# Mutations in a minibinder against a Weeksellaceae STAS-like domain-containing protein

Target sequence: MKINILDIINSNLATNIEDGINVFNAIKEINPDSLILSFEGIKRISTAFLNESIGQYALIYNNVNTNNFVFPEDKPMFKFKVEDIIENALLGDQYDELVDNMIVSL

Starting binder sequence: MTPEEKARLLFILQTMKFVFLRLIRRLRGFLRSPGGKDPKGRRLAYEAVEAINEPEEVVDKAFKEVMAL

The predicted pose of the binder on its target:
Amino acid sequence: MKINILDIINSNLATNIEDGINVFNAIKEINPDSLILSFEGIKRISTAFLNESIGQYALIYNNVNTNNFVFPEDKPMFKFKVEDIIENALLGDQYDELVDNMIVSL
Amino acid sequence: MTPEEKARLLFILQTMKFVFLRLIRRLRGFLRSPGGKDPKGRRLAYEAVEAINEPEEVVDKAFKEVMAL
Repeated sequence: MKINILDIINSNLATNIEDGINVFNAIKEINPDSLILSFEGIKRISTAFLNESIGQYALIYNNVNTNNFVFPEDKPMFKFKVEDIIENALLGDQYDELVDNMIVSL
Repeated sequence: MTPEEKARLLFILQTMKFVFLRLIRRLRGFLRSPGGKDPKGRRLAYEAVEAINEPEEVVDKAFKEVMAL
């Protein structure tokens, strides 16, 4: 089932929590094997949007990946940010330890 | 820039990106707590989340530009 973020949020800026909640509600009952999530037409994404949408989705299913996702060819960092959100959602409390270790290493 | 200086700057920028996510998760935790039921606290927490977008965009853009050096 293909879900276009642009059609859900009616904007090319995926940068706020409310839009993230709307995307999450659109995908939360679709199995990861069946979901095709498309970022086509999106100019910007933010961590707040991704955490509330894909981050929460990844906590439900545990097997979420980007293999079926569609990213604009001119936005190579989108896939990287989405993969980071999925990985970091699964870390839970270990995420704070990771960040502390990065800060100490500065 | 030397390769070592480039790597150091990329690490600083990457650390900032991870700190932004930590802040977002903490603000989300507040919004899900009893404090997030207070209308003013809720609004201010959403505003704080929205305020992170601009500096995050600056850091993301800088990271991409440094990678290309």

All structures and binding outcomes described here are computational predictions, not measurements.

## Step 1: F63Y

F63, in the binder's second helix, only grazes target M77. With tyrosine in its place, predicted affinity falls sharply and the complex has no reliable pose. So marginal a contact does not explain the cost of an added hydroxyl. The starting design remains the running best.

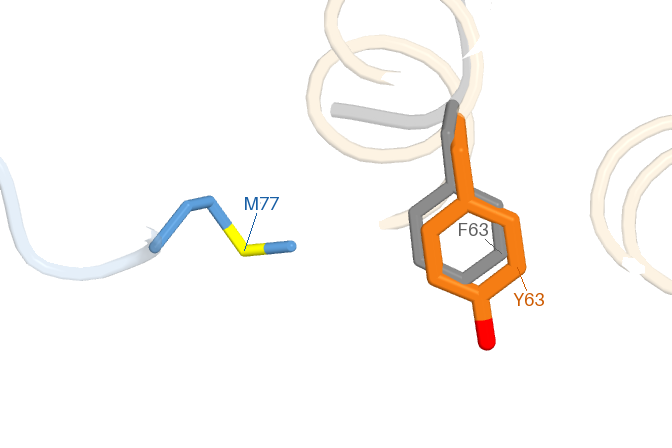
F63Y near target M77, overlaid on the earlier pose, with the old side chain gray, the new one orange and target residues blue. Only one of the repeated predictions is pictured each time, with dashes for its possible hydrogen bonds; the text goes by what most predictions agree on, which may be fewer bonds.

## Step 2: G29A

Binder G29 lies in the first helix and has no lasting contact with the target. Predicted affinity rises with alanine, and G29A enters the running best. A29 makes no lasting contact either, so the benefit may come from alanine's greater tendency to form a helix.

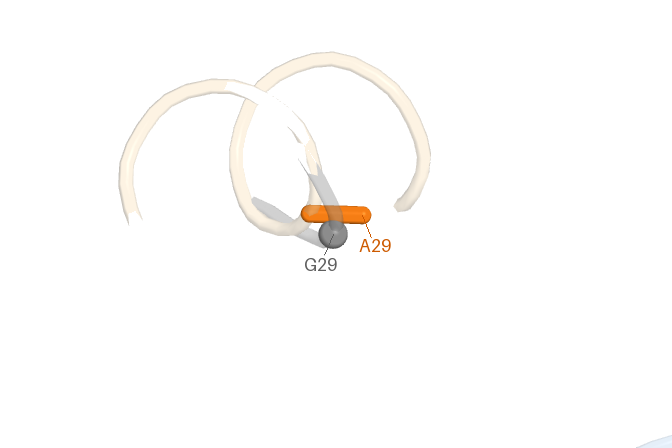
G29A, with no target residue near enough to draw.

## Step 3: R22N, I24T and D60E

In the binder's first helix, R22 forms salt bridges with target D96 and D100, hydrogen-bonds to the D96 backbone and rests against V99, while I24 sits against target T47, A48 and N51. Binder D60, in the second helix, pairs with target K81.

The combination brings a large decrease in predicted affinity and is dropped. No dependable pose emerges. Losing the arginine's charge or the isoleucine's nonpolar bulk could be responsible, but the effects cannot be separated.

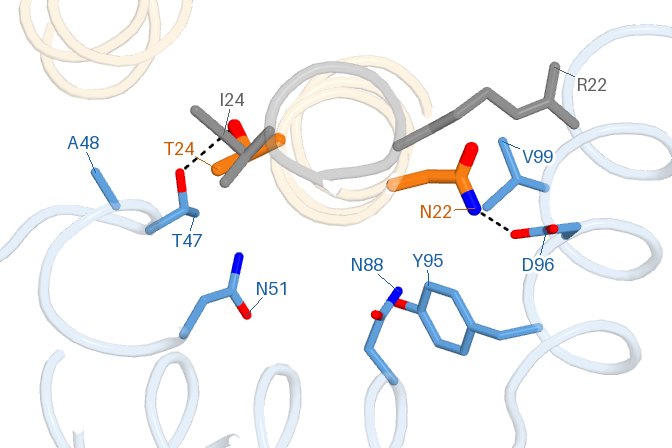
R22N and I24T with target T47, A48, N51, D96 and V99.

## Step 4: E54D

E54, in the binder's second helix, does not consistently touch the target. Shortening it to aspartate leaves predicted affinity essentially unchanged, and the running best keeps glutamate. D54 gains a salt bridge to target R44, but solvent-exposed ion pairs often contribute little, which may be the case here.

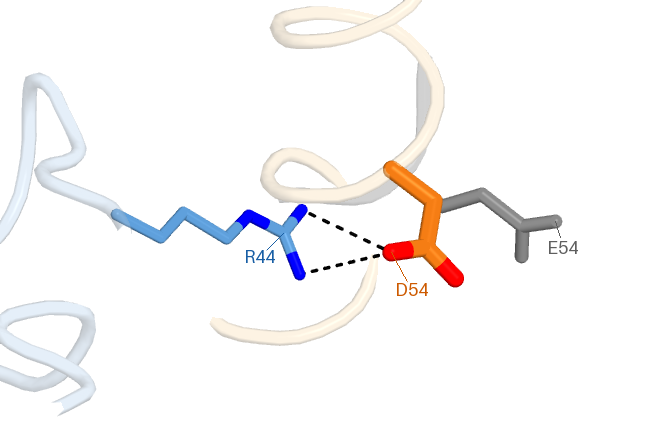
E54D with target R44.

## Step 5: R8K, L21V and D60S

Binder R8, early in the first helix, hydrogen-bonds to the backbone of target S105 and touches L106. Binder L21 nestles among target T47, N51, I85, N88 and Y95, and binder D60 pairs with target K81.

Predicted affinity falls steeply, no convincing pose is found, and the mutations are discarded. Valine may underfill the leucine's site, and serine cannot form the salt bridge, though neither is tested alone.

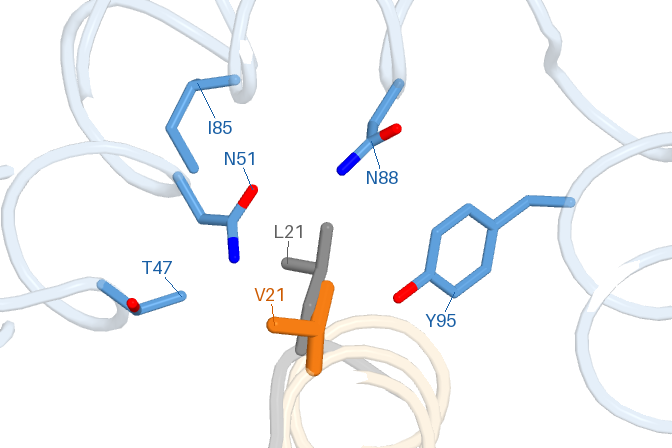
L21V among target T47, N51, I85, N88 and Y95.

## Step 6: R8M, E57Y and D60Y

These mutations replace binder R8, which holds target S105 and L106, and the second-helix acids E57 and D60, which pair with target R44 and K81 respectively. The result is a large fall in predicted affinity, so the running best stands.

M8 loses steady contact and Y57 merely brushes target R44. Y60 spreads over target M77, F80, K81 and D84, while binder I24 slips from target N51. The new aromatic packing apparently cannot offset the lost polar interactions.

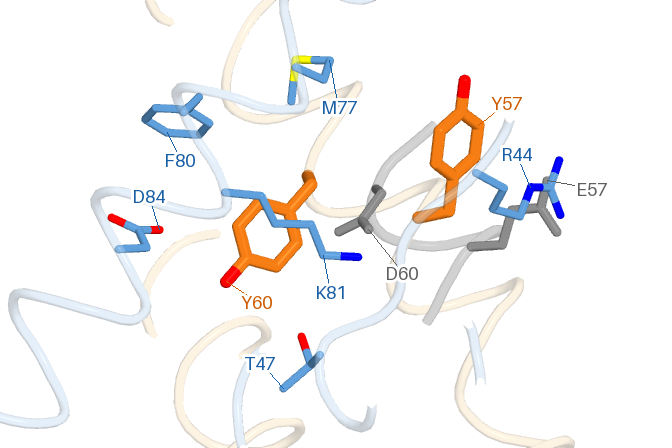
D60Y and E57Y with target R44, M77, F80, K81 and D84.

## Step 7: E54H

Histidine replaces binder E54, which has no regular partner on the target. Predicted affinity decreases greatly, and the mutation is rejected. H54 also lacks a partner, so contacts offer no explanation. Since aspartate is tolerated, negative charge near target R44 may matter.

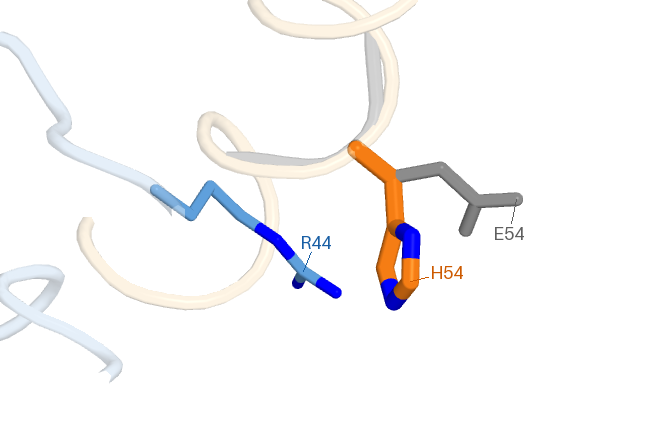
E54H with target R44.

## Step 8: R22Y, N53L and E56D

Binder R22 bridges target D96 and D100. In the binder's second helix, N53 hydrogen-bonds to the backbone of target T15, and E56 touches target S46, hydrogen-bonds to the backbone and side chain of T47, and pairs with K81.

Together the mutations make predicted affinity fall markedly, and none is retained. Y22 lies against target Y95, D96 and V99 without salt bridges. L53 touches target T15, R44 and S46 but loses the hydrogen bond. D56 keeps its links to target K81 and the T47 side chain, but misses the T47 backbone. These polar losses plausibly add up.

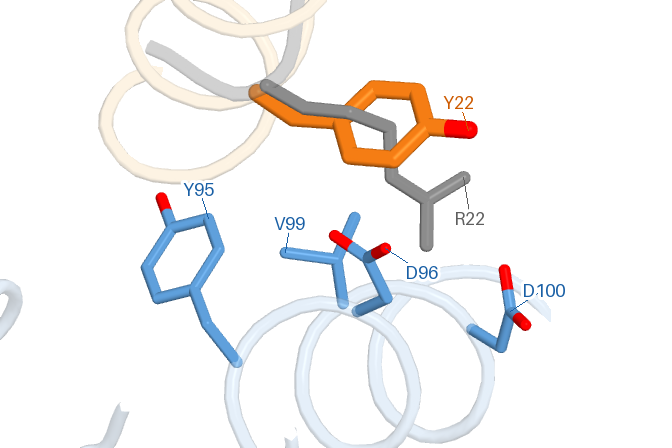
R22Y with target Y95, D96, V99 and D100.

## Step 9: F11I, T15Y and R25E

Binder F11 and T15, in the first helix, cover the target's C-terminal end: both touch M102 and L106, with F11 also reaching S105 and T15 reaching I103. Binder R25 hydrogen-bonds to the backbone of target N88 and leans on Y95.

Predicted affinity decreases sharply, leaving the pose uncertain and the running best as it was. Reshaped packing at binder positions 11 and 15 or the charge reversal at 25 could each contribute.

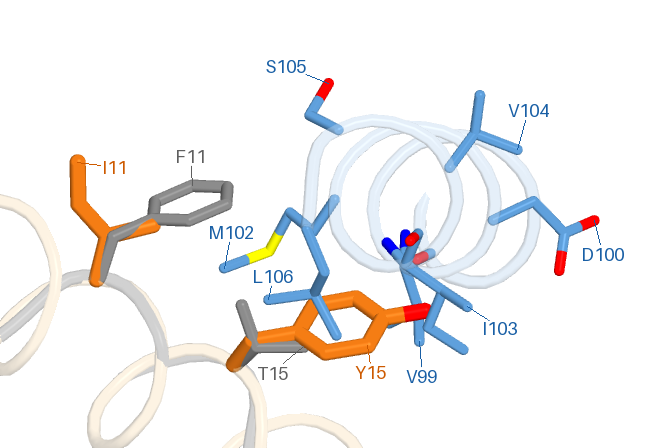
F11I and T15Y overlaid on the earlier pose, with target M102, I103, S105 and L106.

## Step 10: I24S

Binder I24, which fits against target T47, A48 and N51, becomes serine. This is enough for predicted affinity to fall steeply, and isoleucine stays. The variant has no reliable pose. Together with the threonine in step 3, this suggests that the patch needs a substantial nonpolar side chain.

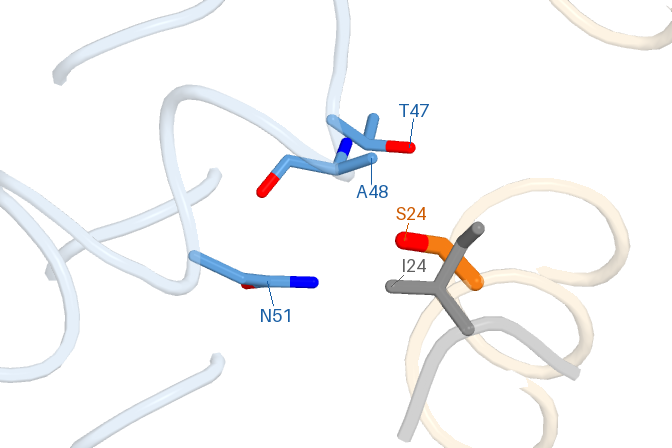
I24S with target T47, A48 and N51.

## Step 11: R8K

Here lysine alone replaces binder R8, the partner of target S105 and L106. Predicted affinity holds about level, and the mutation is not adopted. K8 loses those contacts, so they seem dispensable, and the decrease in step 5 more likely involves L21V or D60S.

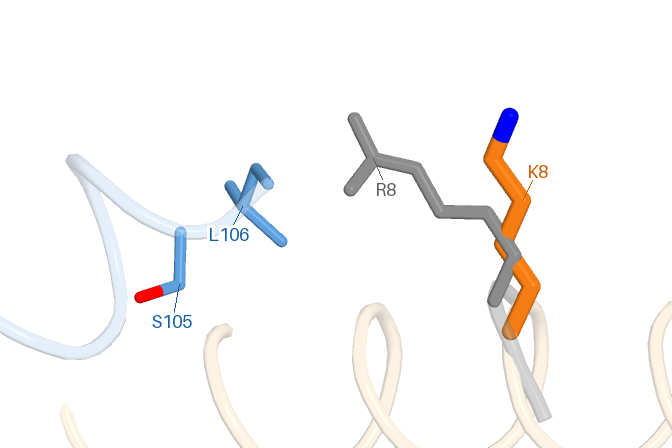
R8K with target S105 and L106.

## Step 12: M67R

M67, near the end of the binder's second helix, makes no sustained target contact. Arginine produces no appreciable change in predicted affinity and is not kept. It also stays clear of the target, which probably explains the indifference.

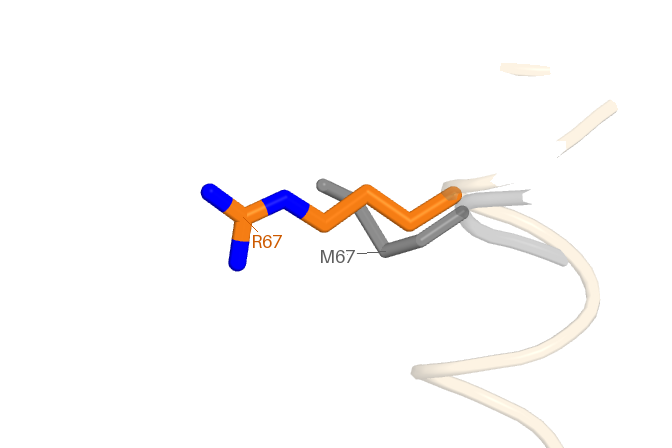
M67R, with no target residue within drawing range.

## Step 13: K17R

Binder K17, in the first helix, has no stable target contact in the running best. With arginine, predicted affinity increases, and K17R joins G29A.

R17 forms a salt bridge with target D84 and lies against F80. Binder D60 also gains packing against target M77 and K81, and binder F63 against target F80. The broad guanidinium group probably suits a site where an acid adjoins an aromatic ring.

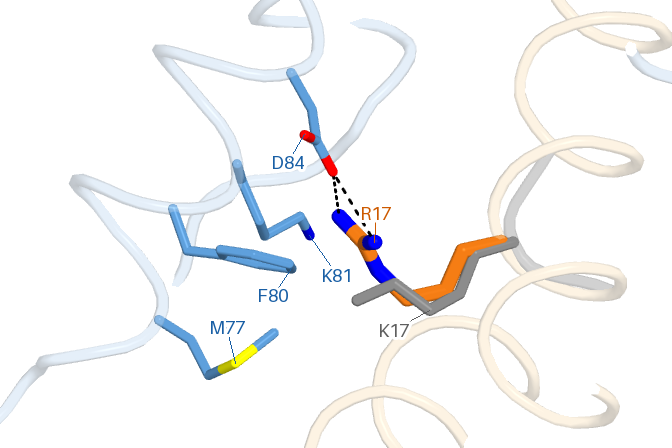
K17R with target M77, F80, K81 and D84.

## Step 14: R25W

Tryptophan replaces binder R25, which bonds to the backbone of target N88 and touches Y95. Predicted affinity barely moves, so the running best keeps arginine. W25 settles against target N51, L59 and N88, and the contacts of binder R17 and F18 shift. New packing may roughly balance what is lost.

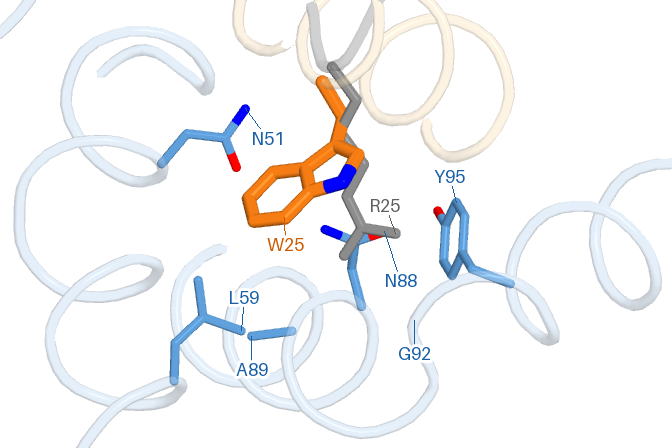
R25W with target N51, L59, N88 and Y95.

## Step 15: E56N

Binder E56, which grips target S46, T47 and K81, becomes asparagine. A large decrease in predicted affinity follows, and glutamate is retained. No trustworthy pose is obtained. Asparagine is shorter and neutral, so it cannot form the salt bridge and may miss the T47 backbone, as aspartate does in step 8.

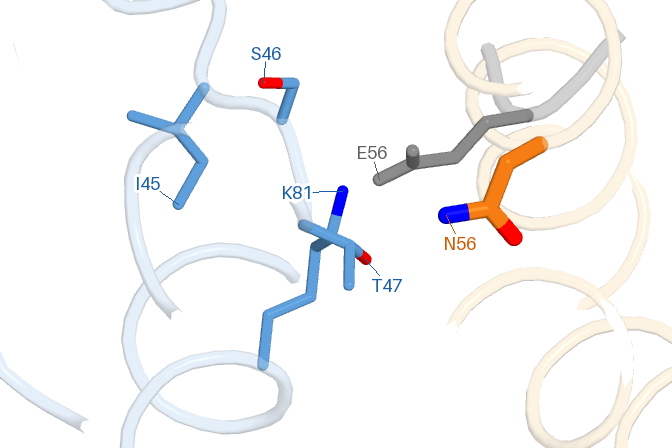
E56N overlaid on the earlier pose, with target I45, S46, T47 and K81.

## Step 16: F18K, E57Q and F63Y

Binder F18, in the first helix, contacts target N88, Y95, L98, V99 and M102. Binder E57 pairs with target R44, and binder F63 now rests on target M77 and F80. Predicted affinity rises, and all three mutations are carried forward.

K18 forms salt bridges with target D84 and E87 while still touching Y95, V99 and M102, so lysine seems suited to this boundary between acidic and nonpolar surfaces. Q57 stays against target R44 and trades its salt bridge for a hydrogen bond to the I45 backbone. Y63 keeps the contacts of F63. No mutation can be credited individually, and the contrast with step 1 suggests that the effect of F63Y depends on the surrounding sequence.

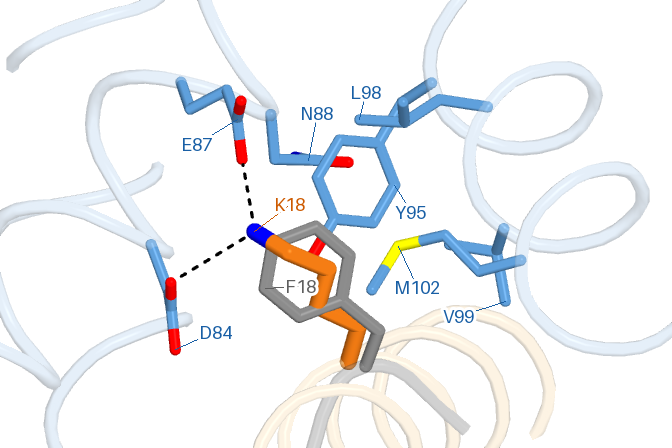
F18K with target D84, E87, Y95, V99 and M102.

## The design with G29A, K17R, F18K, E57Q and F63Y

This design is the best overall, with a confidently modelled interface and far higher predicted affinity than the start.

Final binder sequence: MTPEEKARLLFILQTMRKVFLRLIRRLRAFLRSPGGKDPKGRRLAYEAVEAINEPEQVVDKAYKEVMAL

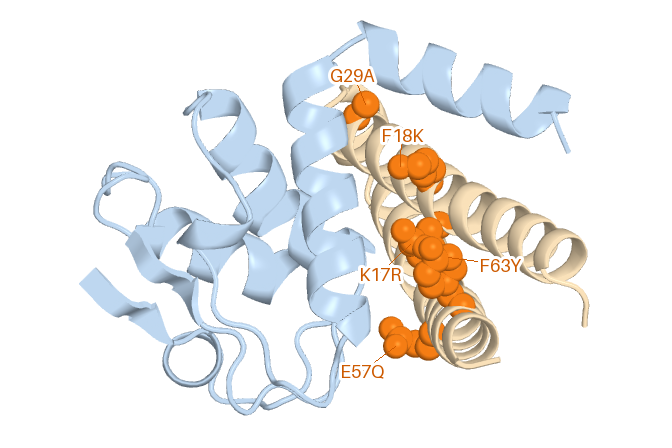
The final complex, with the target pale blue, the binder pale orange and the mutated side chains as orange spheres.

## What the target wants from a binder

The predictions most clearly favor nonpolar bulk at binder position 24, against target T47, A48 and N51, and glutamate at binder position 56, reaching target T47 and K81. They also favor arginine at binder position 17, beside target D84, and alanine over glycine at 29.

Evidence from combined mutations is less certain. It favors positive charge at binder positions 18 and 22, facing target D84, E87, D96 and D100, and aspartate at binder position 60 for target K81. It also supports keeping binder L21 near target I85 and Y95, and binder F11 and T15 against target M102 and L106.

Binder positions 8, 25 and 67 tolerate the single substitutions tried. The predictions argue against small polar residues at 24, asparagine at 56 and histidine at 54, and they support tyrosine at 63 only in the company of the other final mutations.